# Mutating an antibody against a Pam3 gp18 domain protein

The target is a cyanophage baseplate Pam3 plug gp18 domain-containing protein from Enterobacteriaceae. Its binding site spans a hydrophobic patch formed by the N-terminus and nearby strands, along with acidic loops and a C-terminal helix.

Target sequence: MIVIPLNSEPNQSLTITLDSVEHSLTIKEAGGSMVMTIVRDGKTIISNTRLLSGTLIVPYTYLEAGNFIFLTDDEEMPYYTKFDRQVLLYVSAAELEQYR

Starting antibody Fv: VH: QVQLVQSGAEVKKPGASVKVSCKGSGYRFTKYAMHWVRQAPGQRLEWIGEIIVSLRMAKYNQKFKGRVTLTVDISASTAYMELSSLRSEDTAVYYCARQDYINNHLALDIWGQGTLVTVSS VL: DVVMTQSPLSLPVTPGEPASISCRSSQSLVDVLGNSRLNWYLQKPGQSPQLLIYGVSNRFSGVPDRFSGSGSGTDFTLKISRVEAEDVGVYYCMQDLDLTPTFGQGTKVEIK

Modelled complex:
């Protein structure tokens, strides 16, 4: 797994190559919660989707693709003021195949 | 204080199974992965597998494929490792270890005290 | 699997003298973020392993500054500038880049 570096900012974007594919990740504050947009290889996979803790972020697993996990303390919601202790992870397609 | 406490030593016969528990305390159990590592007498450390606690998703060293199962009981803050079809070469100390994801590194920062599993006829 | 090779396997030292442990990997440990996925653990006699250094050169909390790590790619070194009696034990390098984390053979440091 790869830890995706996040700043403690209400709005941020980054471009990162994961599984040899370019991803554009956007994380924004919206109404007291965080929303995420993922663009993979120029295609929007999710848009302004509420960021939740402890679940795979892309709800429909694409064949041959990795996924993301956001981890917080038990009942804590993802929020930018806490990104110094909350974590966004990428799980590669190869790793997902091994988690059975 | 952050700690991992494992179940006691076990003596098993070949072909049996063993289930080792690892109780975490002093931290948010679901924020971390739990790893299992063993050490046979006089041998190097050997990684067995990991479980992402919040997802209950486990991956295994292919050496143990089909013989090891990792599970968690989140309400009890406890991880379990079950190893089946035991052989004499499975005699080892079995450790649980927590993986910290913060600081852009994946590191085993807290270890259990170890559980000796002896497999003898 | 990535093979981790340590040298030496046994290292008798005189207290107050420096010590150096080599670790080599069968392939590069650099990830997509440019971090080398190499860690060092110490197992003191009769104890569980403890994290010493993570990400090549970062000392874990509470680790004395006489411990330092260096290296990149496939070649890594752990140094102890002045060995103390409490430093005895087996030192392991470990890689976490591959799908299966692997450890080196261990280097036993003992007082001669």
């Amino acid at each position: 797994m790869i830890v995706i570096p996040l700043n403690s900012e209400p709005n941020q974007s980054l471009t990162i190559t994961l599984d040899s594919v370019e991803h554009s990740l956007t994380i924004k504050e919206a109404g007291g919660s965080m929303v995420m947009t993922i663009v993979r290889d120029g295609k929007t996979i999710i848009s302004n989707t509420r960021l939740l803790s402890g679940t795979l972020i892309v709800p429909y697993t694409y064949l041959e693709a990795g996924n993301f996990i956001f981890l917080t303390d038990d009942e804590e919601m993802p929020y930018y003021t806490k990104f110094d202790r909350q974590v966004l992870l990428y799980v590669s397609a190869a790793e997902l195949e091994q988690y059975r | 204080q952050v700690q991992l406490v494992q179940s006691g030593a076990e003596v098993k016969k070949p072909g049996a199974s063993v289930k080792v528990s690892c109780k975490g305390s002093g931290y948010r159990f679901t924020k971390y992965a739990m790893h299992w590592v063993r050490q046979a007498p006089g041998q190097r450390l050997e990684w067995i597998g990991e479980i992402i606690v919040s997802l209950r998703m486990a991956k295994y060293n292919q050496k143990f494929k089909g013989r090891v199962t990792l599970t968690v009981d989140i309400s009890a803050s406890t991880a379990y490792m079950e190893l089946s079809s035991l052989r004499s070469e499975d005699t080892a100390v079995y450790y649980c270890a927590r993986q910290d994801y913060i600081n852009n590194h994946l590191a085993l920062d807290i270890w259990g005290q170890g559980t000796l599993v002896t497999v003898s006829s | 699997d990535v093979v981790m090779t340590q040298s030496p396997l046994s290292l008798p030292v005189t207290p107050g003298e420096p010590a150096s442990i080599s670790c080599r990997s069968s392939q590069s440990l650099v990830d997509v973020l440019g971090n080398s996925r190499l860690n060092w653990y110490l197992q003191k006699p009769g104890q569980s392993p403890q994290l010493l250094i993570y990400g090549v050169s970062n000392r874990f909390s509470g680790v004395p500054d006489r411990f330092s790590g260096s290296g990149s790619g496939t070649d890594f070194t752990l140094k102890i500038s002045r060995v103390e009696a409490e430093d005895v034990g087996v030192y392991y390098c470990m890689q976490d880049l591959d799908l299966t984390p692997t450890f080196g053979q261990g280097t036993k440091v003992e007082i001669k």

Every structure and every effect on binding described here comes from computation, not experiment. Residues are numbered sequentially along each chain, not by an antibody scheme. Each mutant is compared with the parent sequence, meaning the best design up to that point.

## 1. Light-chain V32A

Light-chain V32, in CDR-L1, rests against target I2. Is the V32A mutant predicted to gain or lose affinity?

Result: Neither; predicted affinity is about unchanged, and the parent sequence stays. Alanine only grazes target I2 and T17, suggesting that the valine contact contributes little.

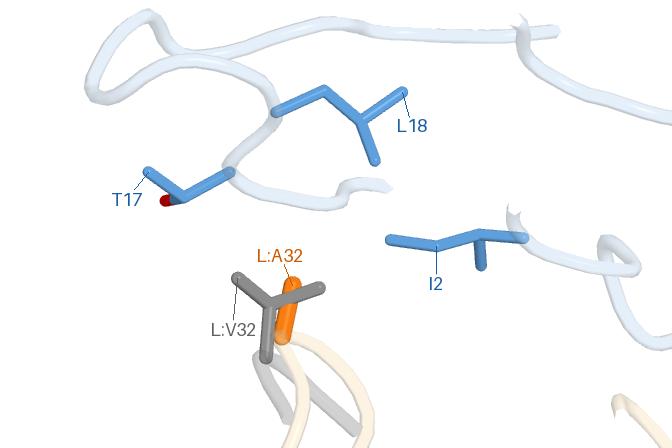
Light-chain V32A beside target I2, T17 and L18, with the old side chain gray, the new one orange and target residues blue. These views use one predicted model apiece and draw its polar contacts as dashes; a bond that most other predictions lack is treated as absent in the text.

## 2. Heavy-chain T30E

Heavy-chain T30, in CDR-H1, just reaches target L71. Will T30E let the modelled antibody engage the target more strongly?

Result: No, about as strongly, so T30 stays. The glutamate lies near the like charge of target D74, apparently at little cost.

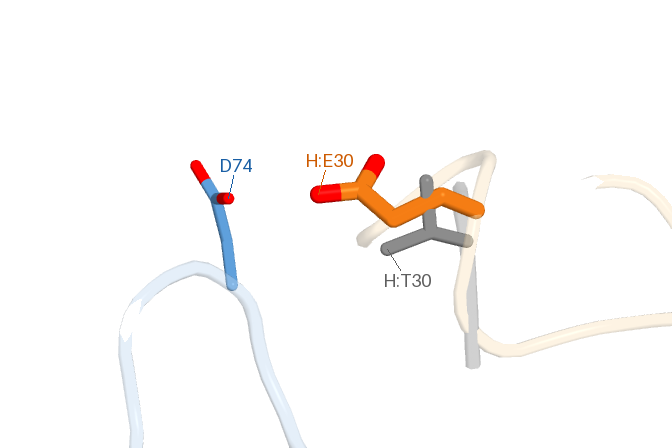
Heavy-chain T30E near target D74.

## 3. Heavy-chain S54Y + light-chain L33F

Heavy-chain S54, in CDR-H2, meets target G54, while light-chain L33, in CDR-L1, touches target I2 and I16. True or false: these two aromatic replacements weaken predicted binding.

Result: True, predicted binding weakens, and neither is kept. Tyrosine still meets target G54 and phenylalanine adds target I4 and P5, but heavy-chain contacts with target T55 and T72 vanish, as does a hydrogen bond to target Y99. The added bulk may shift the antibody.

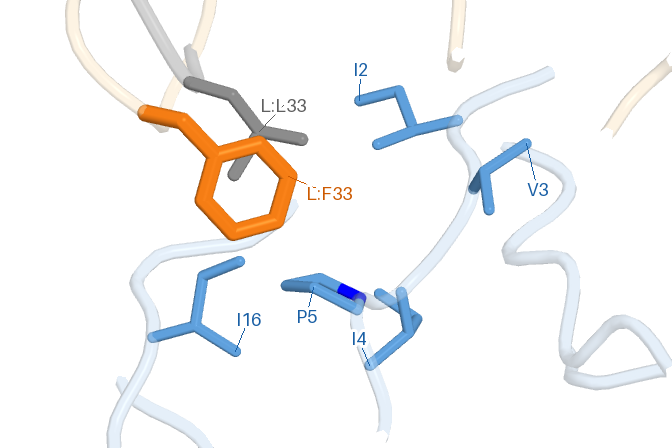
Light-chain L33F among target I2, I4, P5 and I16.

## 4. Heavy-chain I52F + light-chain V32N

Heavy-chain I52, in CDR-H2, contacts target M1 and Y99, and light-chain V32 contacts target I2. Is predicted binding worse or better with I52F + V32N?

Result: Worse, so both are dropped. Phenylalanine trades target Y99 for I69, L71 and L89, and asparagine finds no stable partner. Light-chain R37 also loses its hydrogen bond to the target M1 backbone. Either mutation could be responsible.

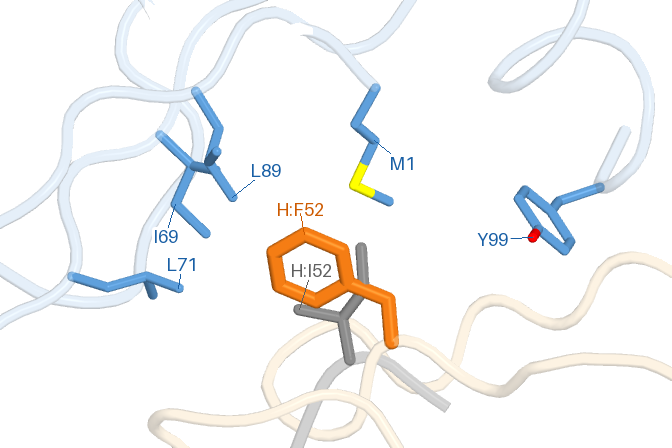
Heavy-chain I52F with target M1, I69, L71, L89 and Y99.

## 5. Heavy-chain K59F

Heavy-chain K59, in CDR-H2, forms a salt bridge with target E95 and lies against Q98 and Y99. Does K59F make a better predicted binder?

Result: No, it is much the same, and K59 stays. The ring contacts target M1, V91 and E95. This new packing may offset the loss of both the salt bridge and the hydrogen bond from heavy-chain E50 to target Y99.

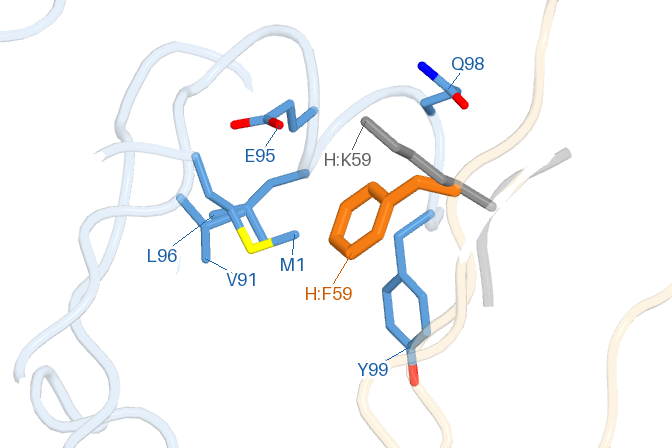
Heavy-chain K59F with target M1, V91, E95, Q98 and Y99.

## 6. Heavy-chain Y101V

Heavy-chain Y101, in CDR-H3, sits on target M1, L71, V87 and L89. What would you expect from Y101V?

Result: Expect roughly unchanged binding; the parent sequence stands. Valine only brushes target V3, L71, V87 and L89, so this hydrophobic patch seems not to require a large ring.

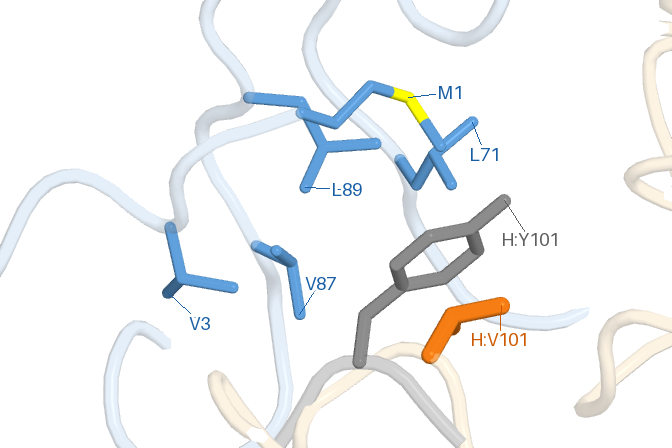
Heavy-chain Y101V facing target M1, V3, L71, V87 and L89.

## 7. Heavy-chain I52T + M57L

In CDR-H2, heavy-chain I52 touches target M1 and Y99, and heavy-chain M57 also touches target Y99. Does the I52T + M57L mutant gain or lose predicted affinity?

Result: It loses predicted affinity and is set aside. Threonine keeps only target M1, while leucine contacts target M1, E95 and Y99. The hydrogen bond from heavy-chain E50 to target Y99 disappears. A less hydrophobic position 52 may be the cause, though it is not tested alone.

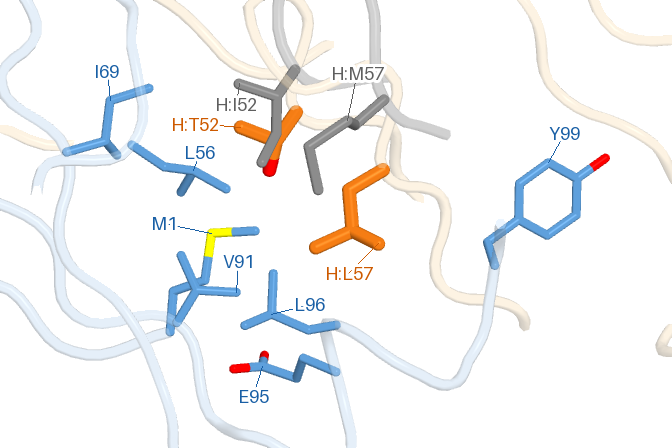
Heavy-chain I52T + M57L near target M1, E95 and Y99.

## 8. Heavy-chain K31F + E50Y

Heavy-chain K31, in CDR-H1, touches target T72 and hydrogen-bonds to the target R85 backbone. Heavy-chain E50, in CDR-H2, hydrogen-bonds to target Y99. Will K31F + E50Y let the antibody engage more strongly?

Result: No, far less strongly by prediction, and both are discarded. No reliable bound structure emerges, so contacts cannot explain the loss. Swapping two charged, hydrogen-bonding residues for bulky rings plausibly spoils the fit.

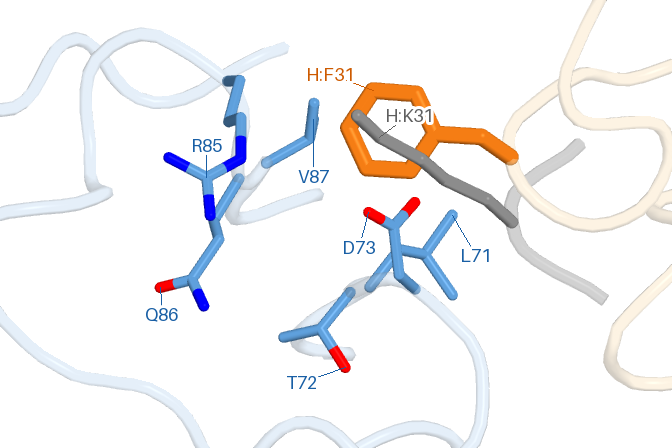
Heavy-chain K31F with target L71, T72, D73 and R85.

## 9. Heavy-chain R28S + S54A

Heavy-chain R28, in CDR-H1, lies against target D73 and D74, and heavy-chain S54 against target G54. True or false: R28S + S54A makes a weaker predicted binder.

Result: False, it is predicted to be stronger, and both mutations join the parent sequence. Serine keeps arginine's partners and hydrogen-bonds to the target D74 backbone, alanine stays on target G54, and heavy-chain K31 gains target L71. A shorter residue 28 may let the loop settle closer, but neither mutation is isolated.

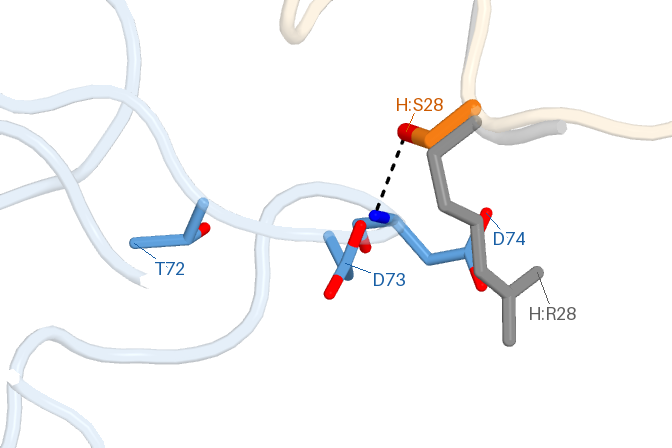
Heavy-chain R28S beside target T72, D73 and D74.

## 10. Heavy-chain S28M + Y101E

Heavy-chain S28 now bonds to the target D74 backbone, while heavy-chain Y101 covers the hydrophobic patch. Is predicted binding worse or better with S28M + Y101E?

Result: Far worse, and neither is kept. The antibody cannot be placed on the target with confidence. A carboxylate facing nonpolar side chains is a likely liability, and losing the serine may add to it.

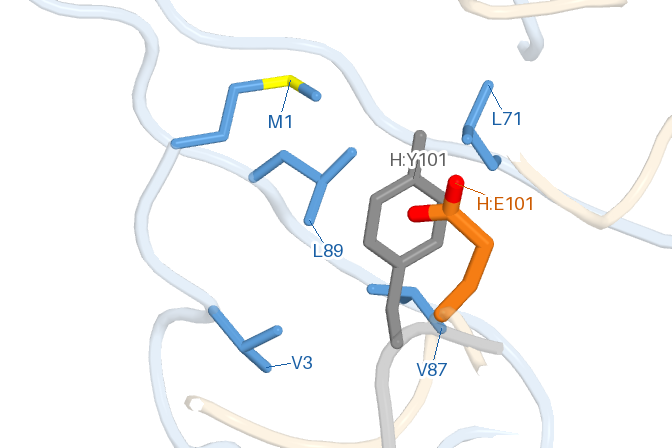
Heavy-chain Y101E with target M1, V3, L71, V87 and L89.

## 11. Heavy-chain Y101D

Here only heavy-chain Y101 changes, opposite target M1, L71, V87 and L89. Does Y101D make a better predicted binder?

Result: No, a far worse one, so tyrosine stays. Aspartate retains only target V87. Since valine is tolerated with little contact, the penalty probably comes from stripping water off a charge with no partner to compensate.

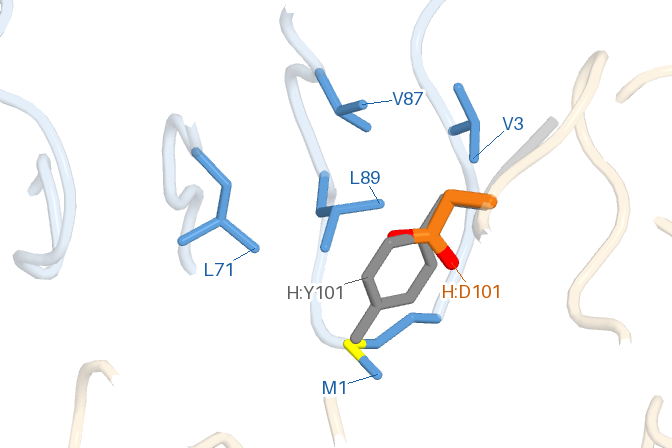
Heavy-chain Y101D facing target M1, V3, L71, V87 and L89.

## 12. Light-chain V32D + D96N

Light-chain V32 touches target I2, whereas light-chain D96, in CDR-L3, has no lasting target contact. What would you expect from V32D + D96N?

Result: Expect much stronger binding; both mutations are carried forward. The new aspartate touches target I2 and L18 and hydrogen-bonds to the target D19 backbone, despite that residue's like charge. The asparagine finds no stable partner. Farther away, heavy-chain S28 gains a hydrogen bond to target D74. These contacts do not establish which mutation matters.

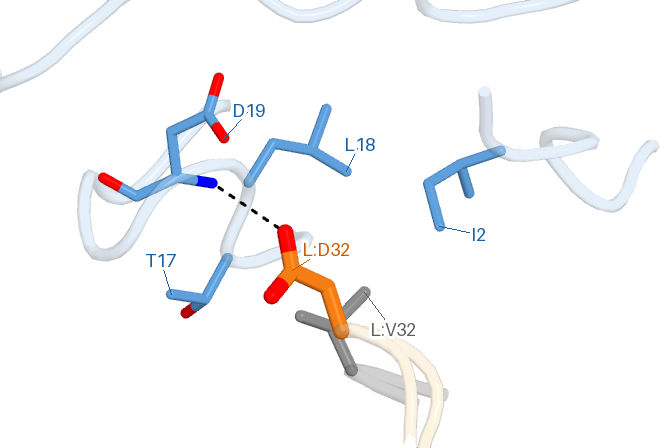
Light-chain V32D beside target I2, T17, L18 and D19.

## 13. Heavy-chain L106I

Heavy-chain L106, in CDR-H3, leans on target M1. Does the L106I mutant gain or lose predicted affinity?

Result: It gains predicted affinity and becomes the parent sequence. Isoleucine reaches both M1 and V3 of the target. In the same loop, heavy-chain Y101 trades target M1 for V3, heavy-chain N104 gains target P5, and heavy-chain I102 releases target R85. Branching nearer the backbone may fit the loop better to the target's N-terminus.

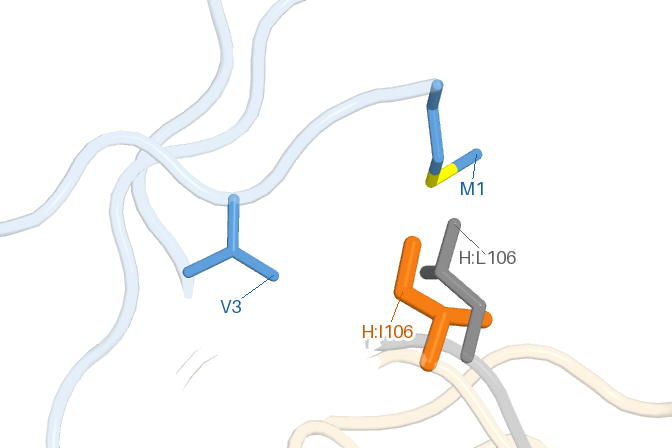
Heavy-chain L106I against target M1 and V3.

## 14. Light-chain D32V + L99I

Light-chain D32 contacts target I2, L18 and D19. Light-chain L99, in CDR-L3, rests on the target helix at A94, E95 and Q98. Will D32V + L99I let the modelled antibody engage more strongly?

Result: No, about as strongly, and the parent sequence stays. Isoleucine keeps the helix contacts, while valine loses the backbone hydrogen bond and merely skims the target. Unless isoleucine compensates, this hints that light-chain D96N contributes to the gain in mutant 12, by a route the contacts do not reveal.

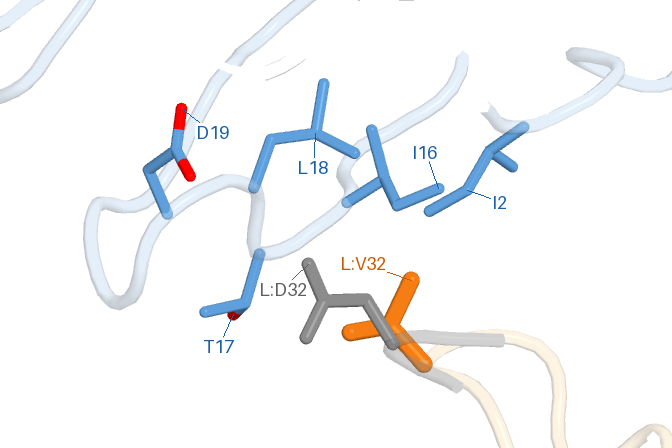
Light-chain D32V near target I2, I16, T17, L18 and D19.

## 15. Heavy-chain Y101A + light-chain L99V

Heavy-chain Y101 now touches target V3, V87 and L89, and light-chain L99 touches the target helix. True or false: shrinking both with Y101A + L99V weakens predicted binding.

Result: False; predicted binding barely shifts, and neither is adopted. Alanine keeps only target V87, and valine preserves the helix contacts. Aspartate at heavy-chain 101 has that same contact yet fares far worse, again pointing to charge over size.

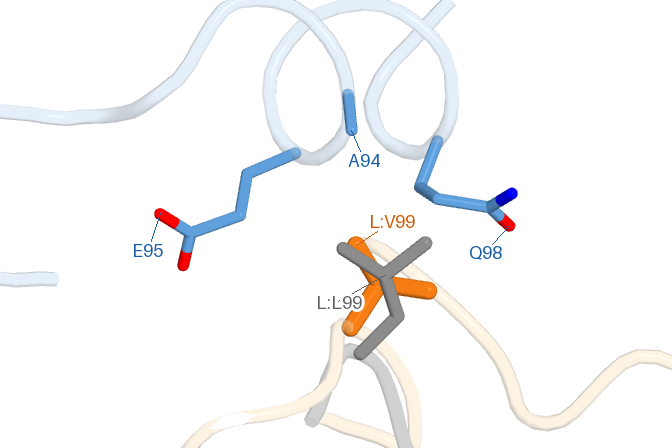
Light-chain L99V beside target A94, E95 and Q98.

## 16. Heavy-chain T30H

In the current parent sequence, heavy-chain T30 contacts target E75. Is predicted binding worse or better with T30H?

Result: Neither; it is about unchanged, and T30 stays. Histidine lies against target D74 and hydrogen-bonds to its backbone, perhaps exchanging one modest contact for another.

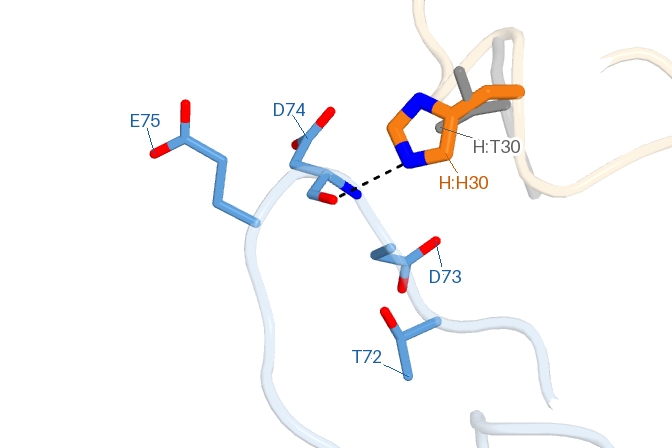
Heavy-chain T30H near target T72, D73, D74 and E75.

## 17. Heavy-chain A54S + light-chain L33Y

Heavy-chain A54 meets target G54, and light-chain L33 touches target I2 and I16. Does A54S + L33Y make a better predicted binder?

Result: No, it is about the same, and neither is kept. Serine hydrogen-bonds to the target G54 backbone, and tyrosine adds target I4 and P5. A ring thus seems acceptable at light-chain 33, which casts suspicion on heavy-chain S54Y in mutant 3.

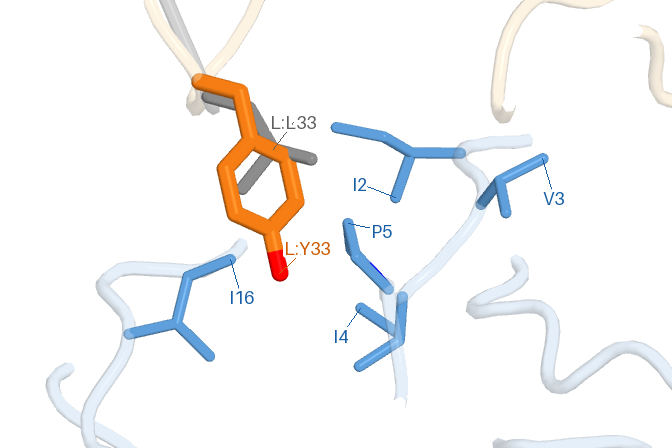
Light-chain L33Y among target I2, I4, P5 and I16.

## What this target wants from a binder

The best design carries heavy-chain R28S + S54A + L106I and light-chain V32D + D96N. It has a confidently modelled interface and is predicted to bind far better than the starting antibody.

Final sequence: VH: QVQLVQSGAEVKKPGASVKVSCKGSGYSFTKYAMHWVRQAPGQRLEWIGEIIVALRMAKYNQKFKGRVTLTVDISASTAYMELSSLRSEDTAVYYCARQDYINNHIALDIWGQGTLVTVSS VL: DVVMTQSPLSLPVTPGEPASISCRSSQSLVDDLGNSRLNWYLQKPGQSPQLLIYGVSNRFSGVPDRFSGSGSGTDFTLKISRVEAEDVGVYYCMQNLDLTPTFGQGTKVEIK

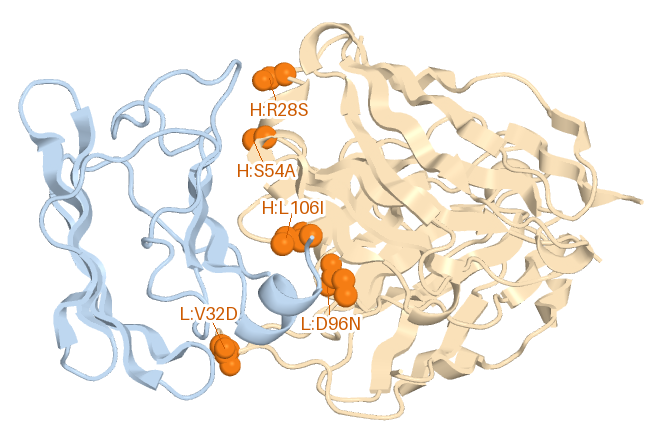
The final complex, with the target pale blue, the antibody pale orange and side chains that differ from the start as orange spheres.

The predictions favor hydrophobic contact around the target's N-terminus, with isoleucine at heavy-chain 52 and 106 and leucine sufficing at light-chain 33. They favor small residues at heavy-chain 28 and 54, facing target D74 and G54, and the light-chain pair D32 + N96, although the aspartate appears replaceable.

Heavy-chain K31, which ends up in a salt bridge with target D73, and heavy-chain E50, bonded to target Y99, look worth preserving, though they are only mutated together. Heavy-chain 30 and 59 are more permissive, and light-chain 99 accepts leucine, isoleucine or valine against the helix.

Heavy-chain 101 tolerates tyrosine, valine or alanine, but the predictions strongly disfavor an acid there. Less certainly, they argue against bulky rings at heavy-chain 52 and 54. Extra contacts alone do not ensure better predicted binding, especially when others are lost across the interface.